The target was an HPt domain-containing protein from Desulfovibrionaceae.

Target sequence: MEKNMDFIDGSERFDLQSALDRFSGDHELLEEAISIFKEEAVKHLEGIQANMDQNELKIISEKAHTLKGECGAVGAVKAQAISLTVEKSANGGDFVEVQKLFPLLEKEILLAIKLLPEVRKQLNS

Starting nanobody, numbered sequentially along the chain: QVQLVESGGGLVQAGGSLRLSCAASGFTFSIRIMWWYRQAPGKEREWVAAIDKDGSDTWYADSVKGRFTISRDNAKNTVYLQMNSLKPEDTAVYYCNVDTFSRRTLLLDYWGQGTQVTVSA

All structures and binding effects described here were computed, not measured.

## Variant 1: D57Y and F101W

In the binder's CDR2, D57 formed a salt bridge with target K107. In CDR3, F101 packed against target V42, L45, E106, L110 and I113. The pair of substitutions was a heavy loser for predicted binding, and the starting sequence remained the working design. No reliable complex emerged. Lost charge, added bulk or both could have been responsible.

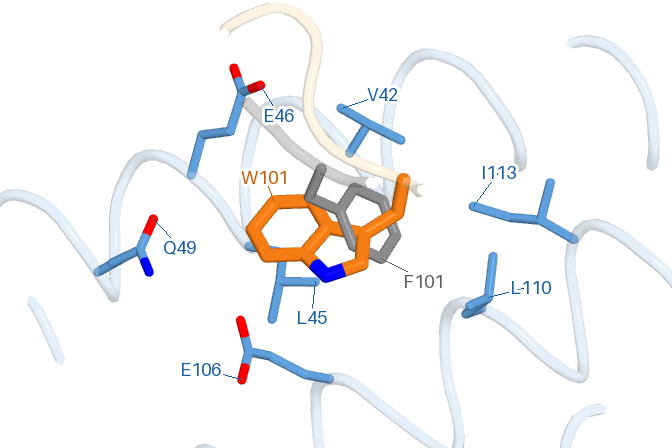
F101W near target V42, L45, E106 and L110, with the old side chain gray, the new one orange and target residues blue. Each close-up shows one of several predicted models, with close polar atoms joined by dashes; a bond that most other predictions lack is treated as absent in the text.

## Variant 2: W59R

W59, in CDR2, rested against target L111. With arginine in its place, the binder was predicted to hold far more loosely, and the substitution was dropped. The model found no convincing pose. A positive charge probably suited neither the greasy leucine nor the nearby target K107.

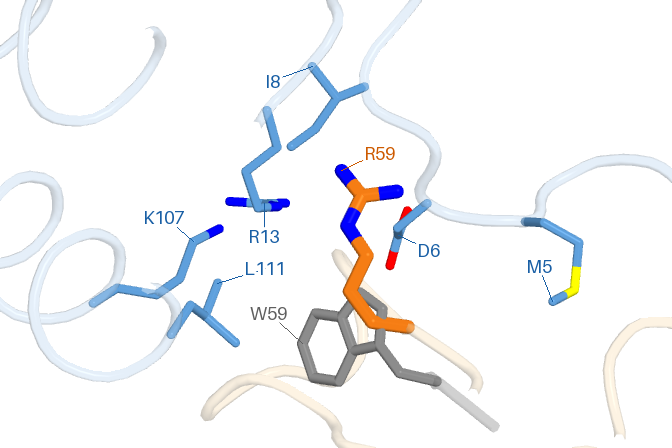
W59R with target I8, R13, K107 and L111.

## Variant 3: R103G and R104Q

In CDR3, R103 formed a salt bridge with target D53, while R104 grazed target E46. The double substitution gave a better predicted binder, which became the working design. G103 and Q104 only brushed target Q49 and E46, respectively, but binder D109 gained a salt bridge with target K114, and binder D62 packed against target Q122. The binder may have settled differently, though neither substitution could be credited alone.

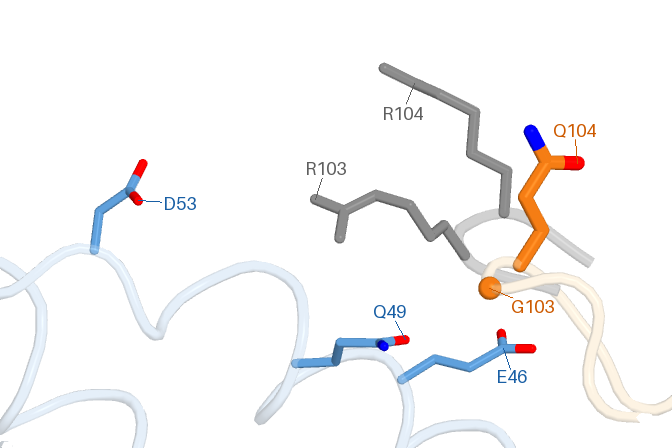
R103G and R104Q with target E46, Q49 and D53.

## Variant 4: D109L

D109, in CDR3, made the new salt bridge with target K114. Its replacement was a major loser in predicted binding and was discarded. Leucine hardly reached the lysine and could not balance its charge, the likely source of the penalty.

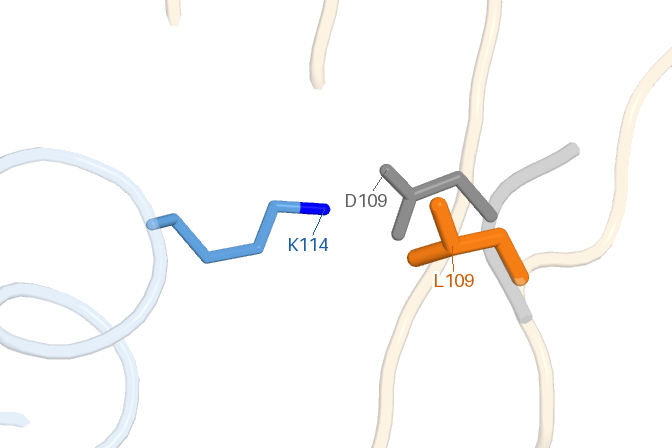
D109L beside target K114.

## Variant 5: D57E

CDR2's D57 still paired with target K107. Once glutamate replaced it, predicted binding tightened, and D57E joined the working design. E57 formed salt bridges with both R13 and K107 of the target, and binder W59 gained packing against K107. The extra methylene probably let one carboxylate reach two positive groups.

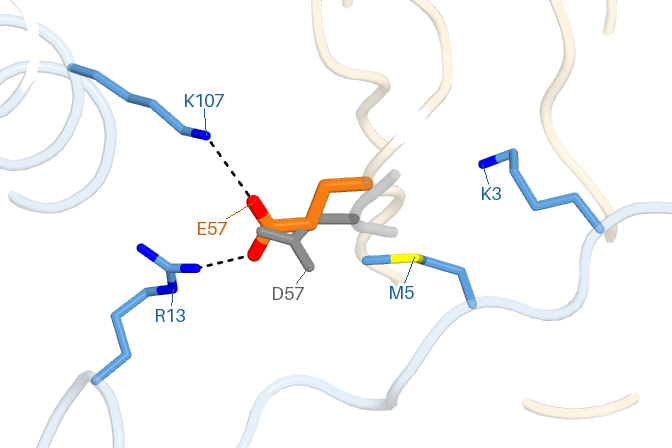
D57E with target R13 and K107.

## Variant 6: W35R

W35, assigned to CDR1, packed against target L111, K114 and L115. W35R gave a far worse predicted binder and was set aside. No dependable pose was obtained. The substitution presumably removed a broad nonpolar surface from the leucines while bringing a like charge close to K114.

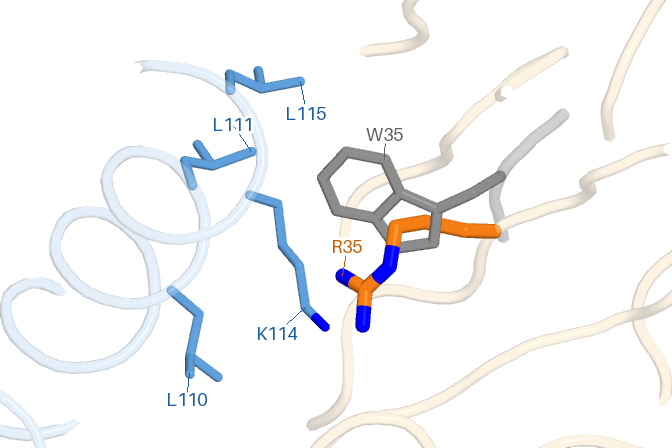
W35R with target L110, L111, K114 and L115.

## Variant 7: G103N

G103, in CDR3, lay in faint contact with target Q49. G103N was neutral for predicted binding, and glycine stayed. The asparagine made no persistent contact with the target, suggesting that its amide had little to contribute there.

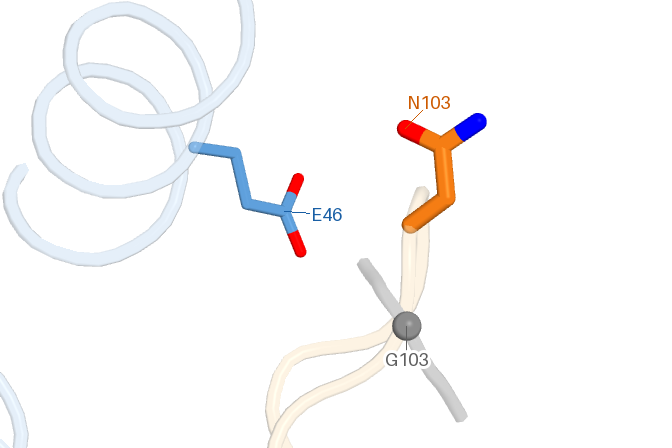
G103N near target E46, with the old binder laid onto the new pose.

## Variant 8: G55W and T105R

G55 in CDR2 had no regular partner on the target, and T105 in CDR3 skimmed target V42 and E46. With both substitutions present, the binder was predicted to bind more loosely, so neither was kept. W55 found no partner either, while R105 made a backbone hydrogen bond with target E46. These contacts did not explain the decline or show which substitution caused it.

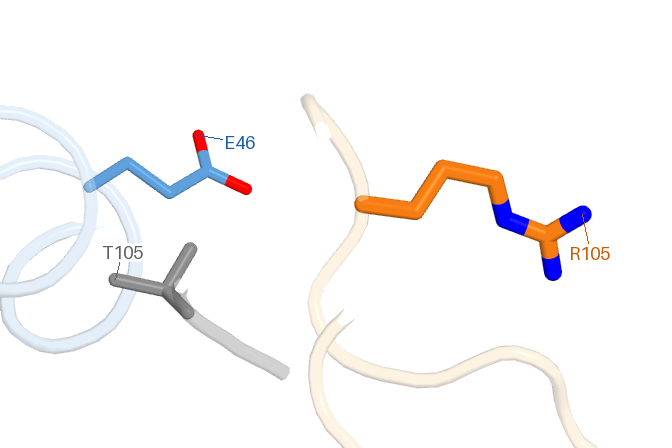
T105R near target E46, with the old binder laid onto the new pose.

## Variant 9: E57S

E57 linked CDR2 to target R13 and K107 through salt bridges. E57S produced a much worse predicted binder, and glutamate was retained. Serine made no lasting target contact, probably because it was too short and lacked the complementary charge.

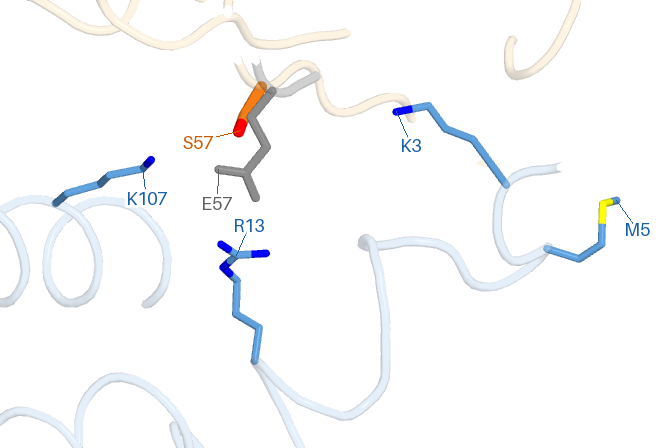
E57S with target R13 and K107.

## Variant 10: F101L

In the working design, F101 of CDR3 packed against target L45 and E106. F101L counted as neutral for predicted binding and was not carried forward. Leucine packed against target E106, I109 and L110, while binder W59 lost its contact with target I8. The site apparently accepted another hydrophobic side chain without requiring a ring.

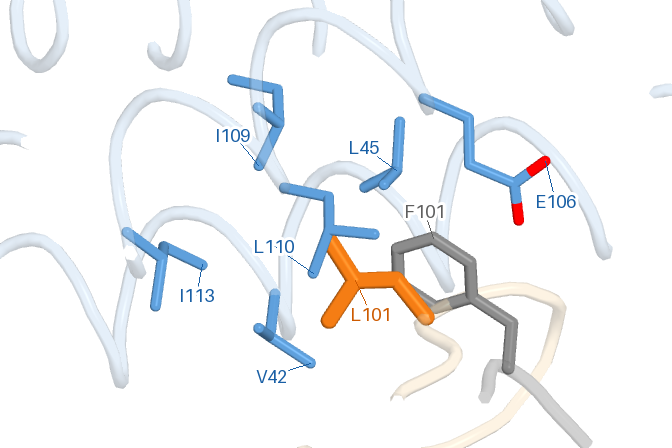
F101L with target L45, E106, I109 and L110, with the old binder laid onto the new pose.

## Variant 11: D109L

This CDR3 substitution recurred in a working design that now carried E57, and in which D109 only grazed target K114. With leucine installed, predicted binding was looser, and aspartate stayed. L109 likewise grazed K114, and binder W59 lost its packing against target I8. The penalty was smaller than before, consistent with the loss of a more distant charge attraction.

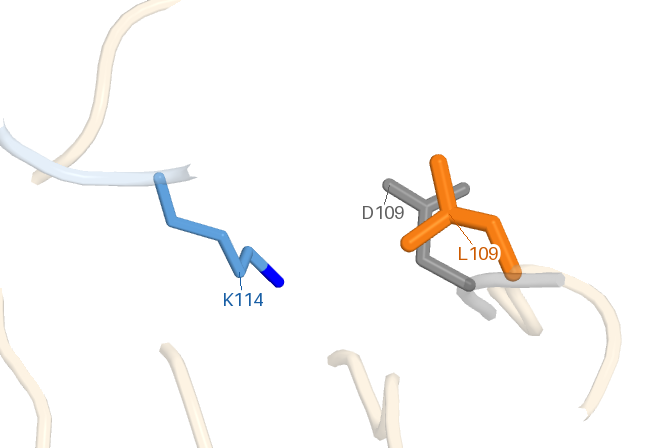
D109L next to target K114.

## Variant 12: T105Y

T105, in CDR3, made only glancing contact with target V42 and E46. T105Y brought essentially no change in predicted binding and was not adopted. Tyrosine packed against target E46 and Q49 and hydrogen-bonded to Q49. The cost of ordering a large side chain may have offset these additions.

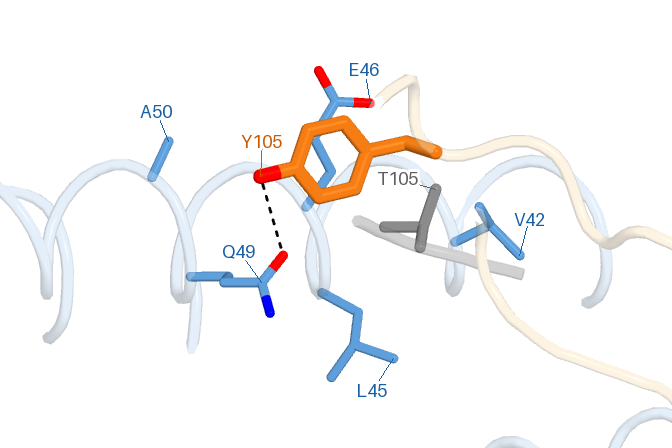
T105Y with target V42, E46 and Q49.

## Variant 13: E57P

E57 of CDR2 engaged target R13 and K107. Proline here was a severe loser for predicted binding and was rejected. The complex could not be modelled with confidence. Like serine, proline removed the charge, and its ring may also have strained the backbone.

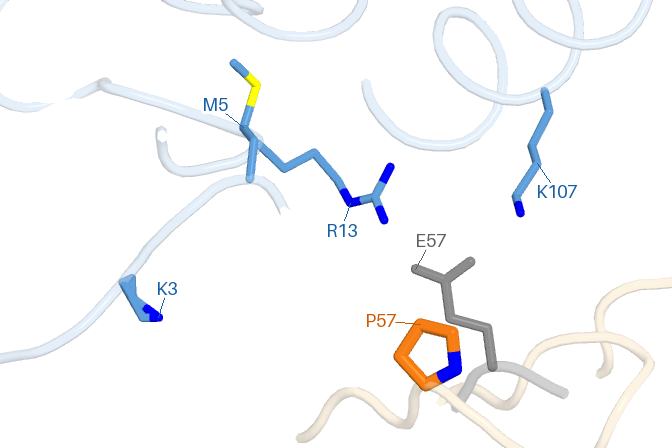
E57P with target R13 and K107.

## Variant 14: T105G

T105 in CDR3 still lightly touched target V42 and E46. Once it became glycine, the binder was predicted to bind far more tightly, and T105G entered the working design. Binder S102, G103, Q104 and G105 all gained backbone hydrogen bonds with target E46. Glycine probably gave the loop the room and flexibility to curl around the carboxylate. The arginine and tyrosine variants had not produced this network.

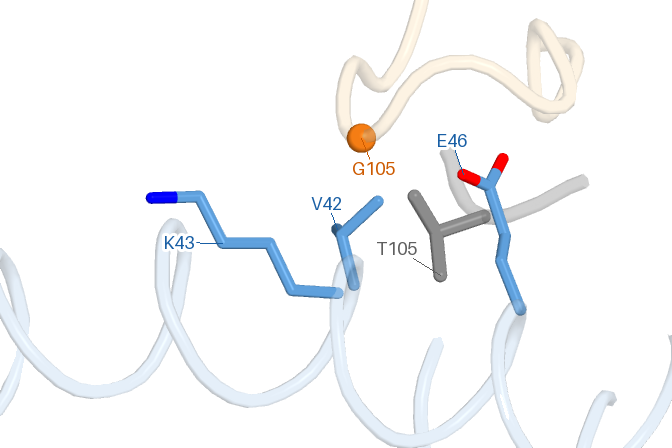
T105G with target V42, K43 and E46, with the old binder laid onto the new pose.

## Variant 15: I31S and F101R

I31 in CDR1 made no consistent target contact, whereas F101 in CDR3 now packed against target V42, L45, E106 and L110. Together the substitutions gave a worse predicted binder and were dropped.

S31 stayed clear of the target. R101 formed salt bridges with target E46 and E106 and packed against Q49, while binder R32 and D99 gained contacts with target E106 and L110, respectively. However, binder E44 lost its salt bridge with target K121, W59 its packing on target K107, and S102 its hydrogen bond with target E46. The new charge pairs may not have repaid the lost packing and hydrogen bonding, although an effect of I31S could not be excluded.

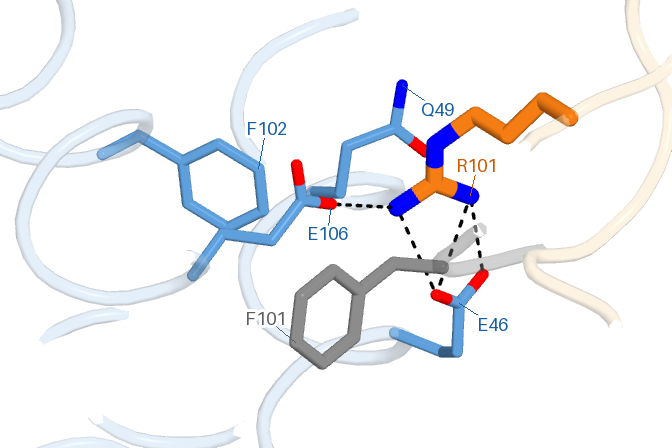
F101R with target E46, Q49 and E106, with the old binder laid onto the new pose.

## Variant 16: L107P

L107, in CDR3, packed against target L110 and I113. L107P was a heavy loser in predicted binding, so leucine remained. Proline packed against target V42 instead, while binder W47 and D52 lost packing with target I8 and K107, respectively. A shorter side chain and a stiffer backbone probably disturbed the fit well beyond the loop.

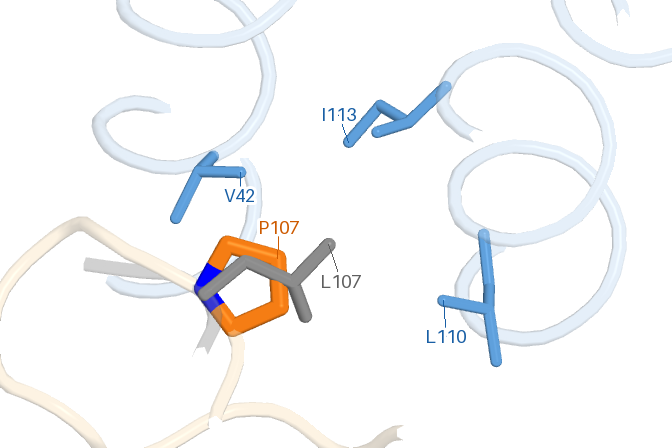
L107P with target V42, L110 and I113.

## Variant 17: T58K

T58, in CDR2, had no sustained contact with the target. With lysine there, the binder was predicted to bind about as before, and threonine was kept. K58 also went unpartnered, which probably explained the tolerance. Binder F101 gained packing against target E46, to no evident benefit.

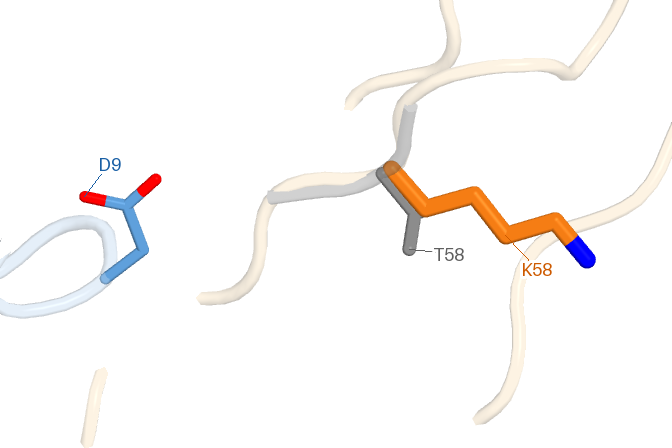
T58K near target D9.

## Variant 18: D99G

D99, in CDR3, packed against target K114 and formed a salt bridge with it. D99G left predicted binding essentially unchanged and was not retained. Glycine merely brushed target L110, while binder I33 gained packing against that leucine. This contact may have compensated, or binder D109 may have sufficed to balance K114.

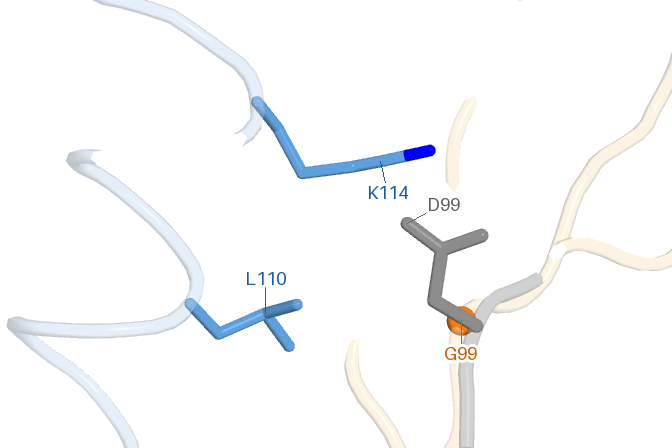
D99G with target L110 and K114.

## The final design

The best design overall was variant 14, carrying D57E, R103G, R104Q and T105G. It had a confidently modelled interface and was predicted to bind far better than the starting nanobody.

Final sequence: QVQLVESGGGLVQAGGSLRLSCAASGFTFSIRIMWWYRQAPGKEREWVAAIDKDGSETWYADSVKGRFTISRDNAKNTVYLQMNSLKPEDTAVYYCNVDTFSGQGLLLDYWGQGTQVTVSA

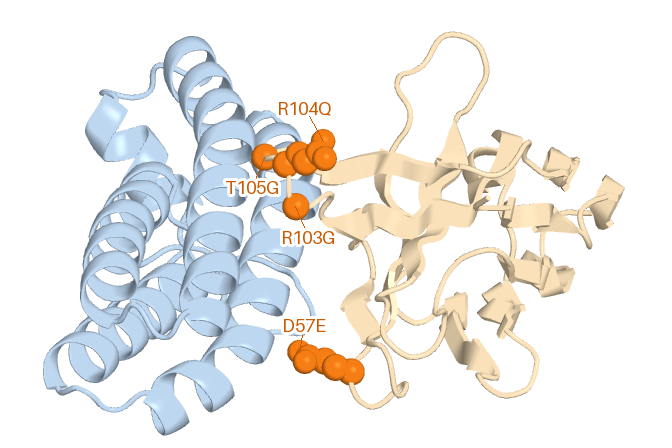
The final complex, with the target pale blue, the binder pale orange and side chains that differ from the start as orange spheres.

## What the target wanted

The predictions favored nonpolar cover for the target's helical L110, L111, I113 and L115, supplied by binder W35, W59 and L107. Binder W47 also contributed packing, although it was never varied. At binder position 101, phenylalanine and leucine served about equally when compared.

Around this core, the models favored acidic partners for the target's basic residues. Glutamate at binder position 57 reached both R13 and K107, and aspartate outperformed leucine at position 109 near K114, although binder D99 was dispensable. Target E46 was best met by the CDR3 backbone at positions 102 to 105, with glycine at 105.

The predictions argued against arginine in place of W35 or W59, proline at 57 or 107, and loss of the negative charge at 57 or 109. Extra side-chain contacts at the rim, such as those of binder Y105, did not by themselves improve predicted binding.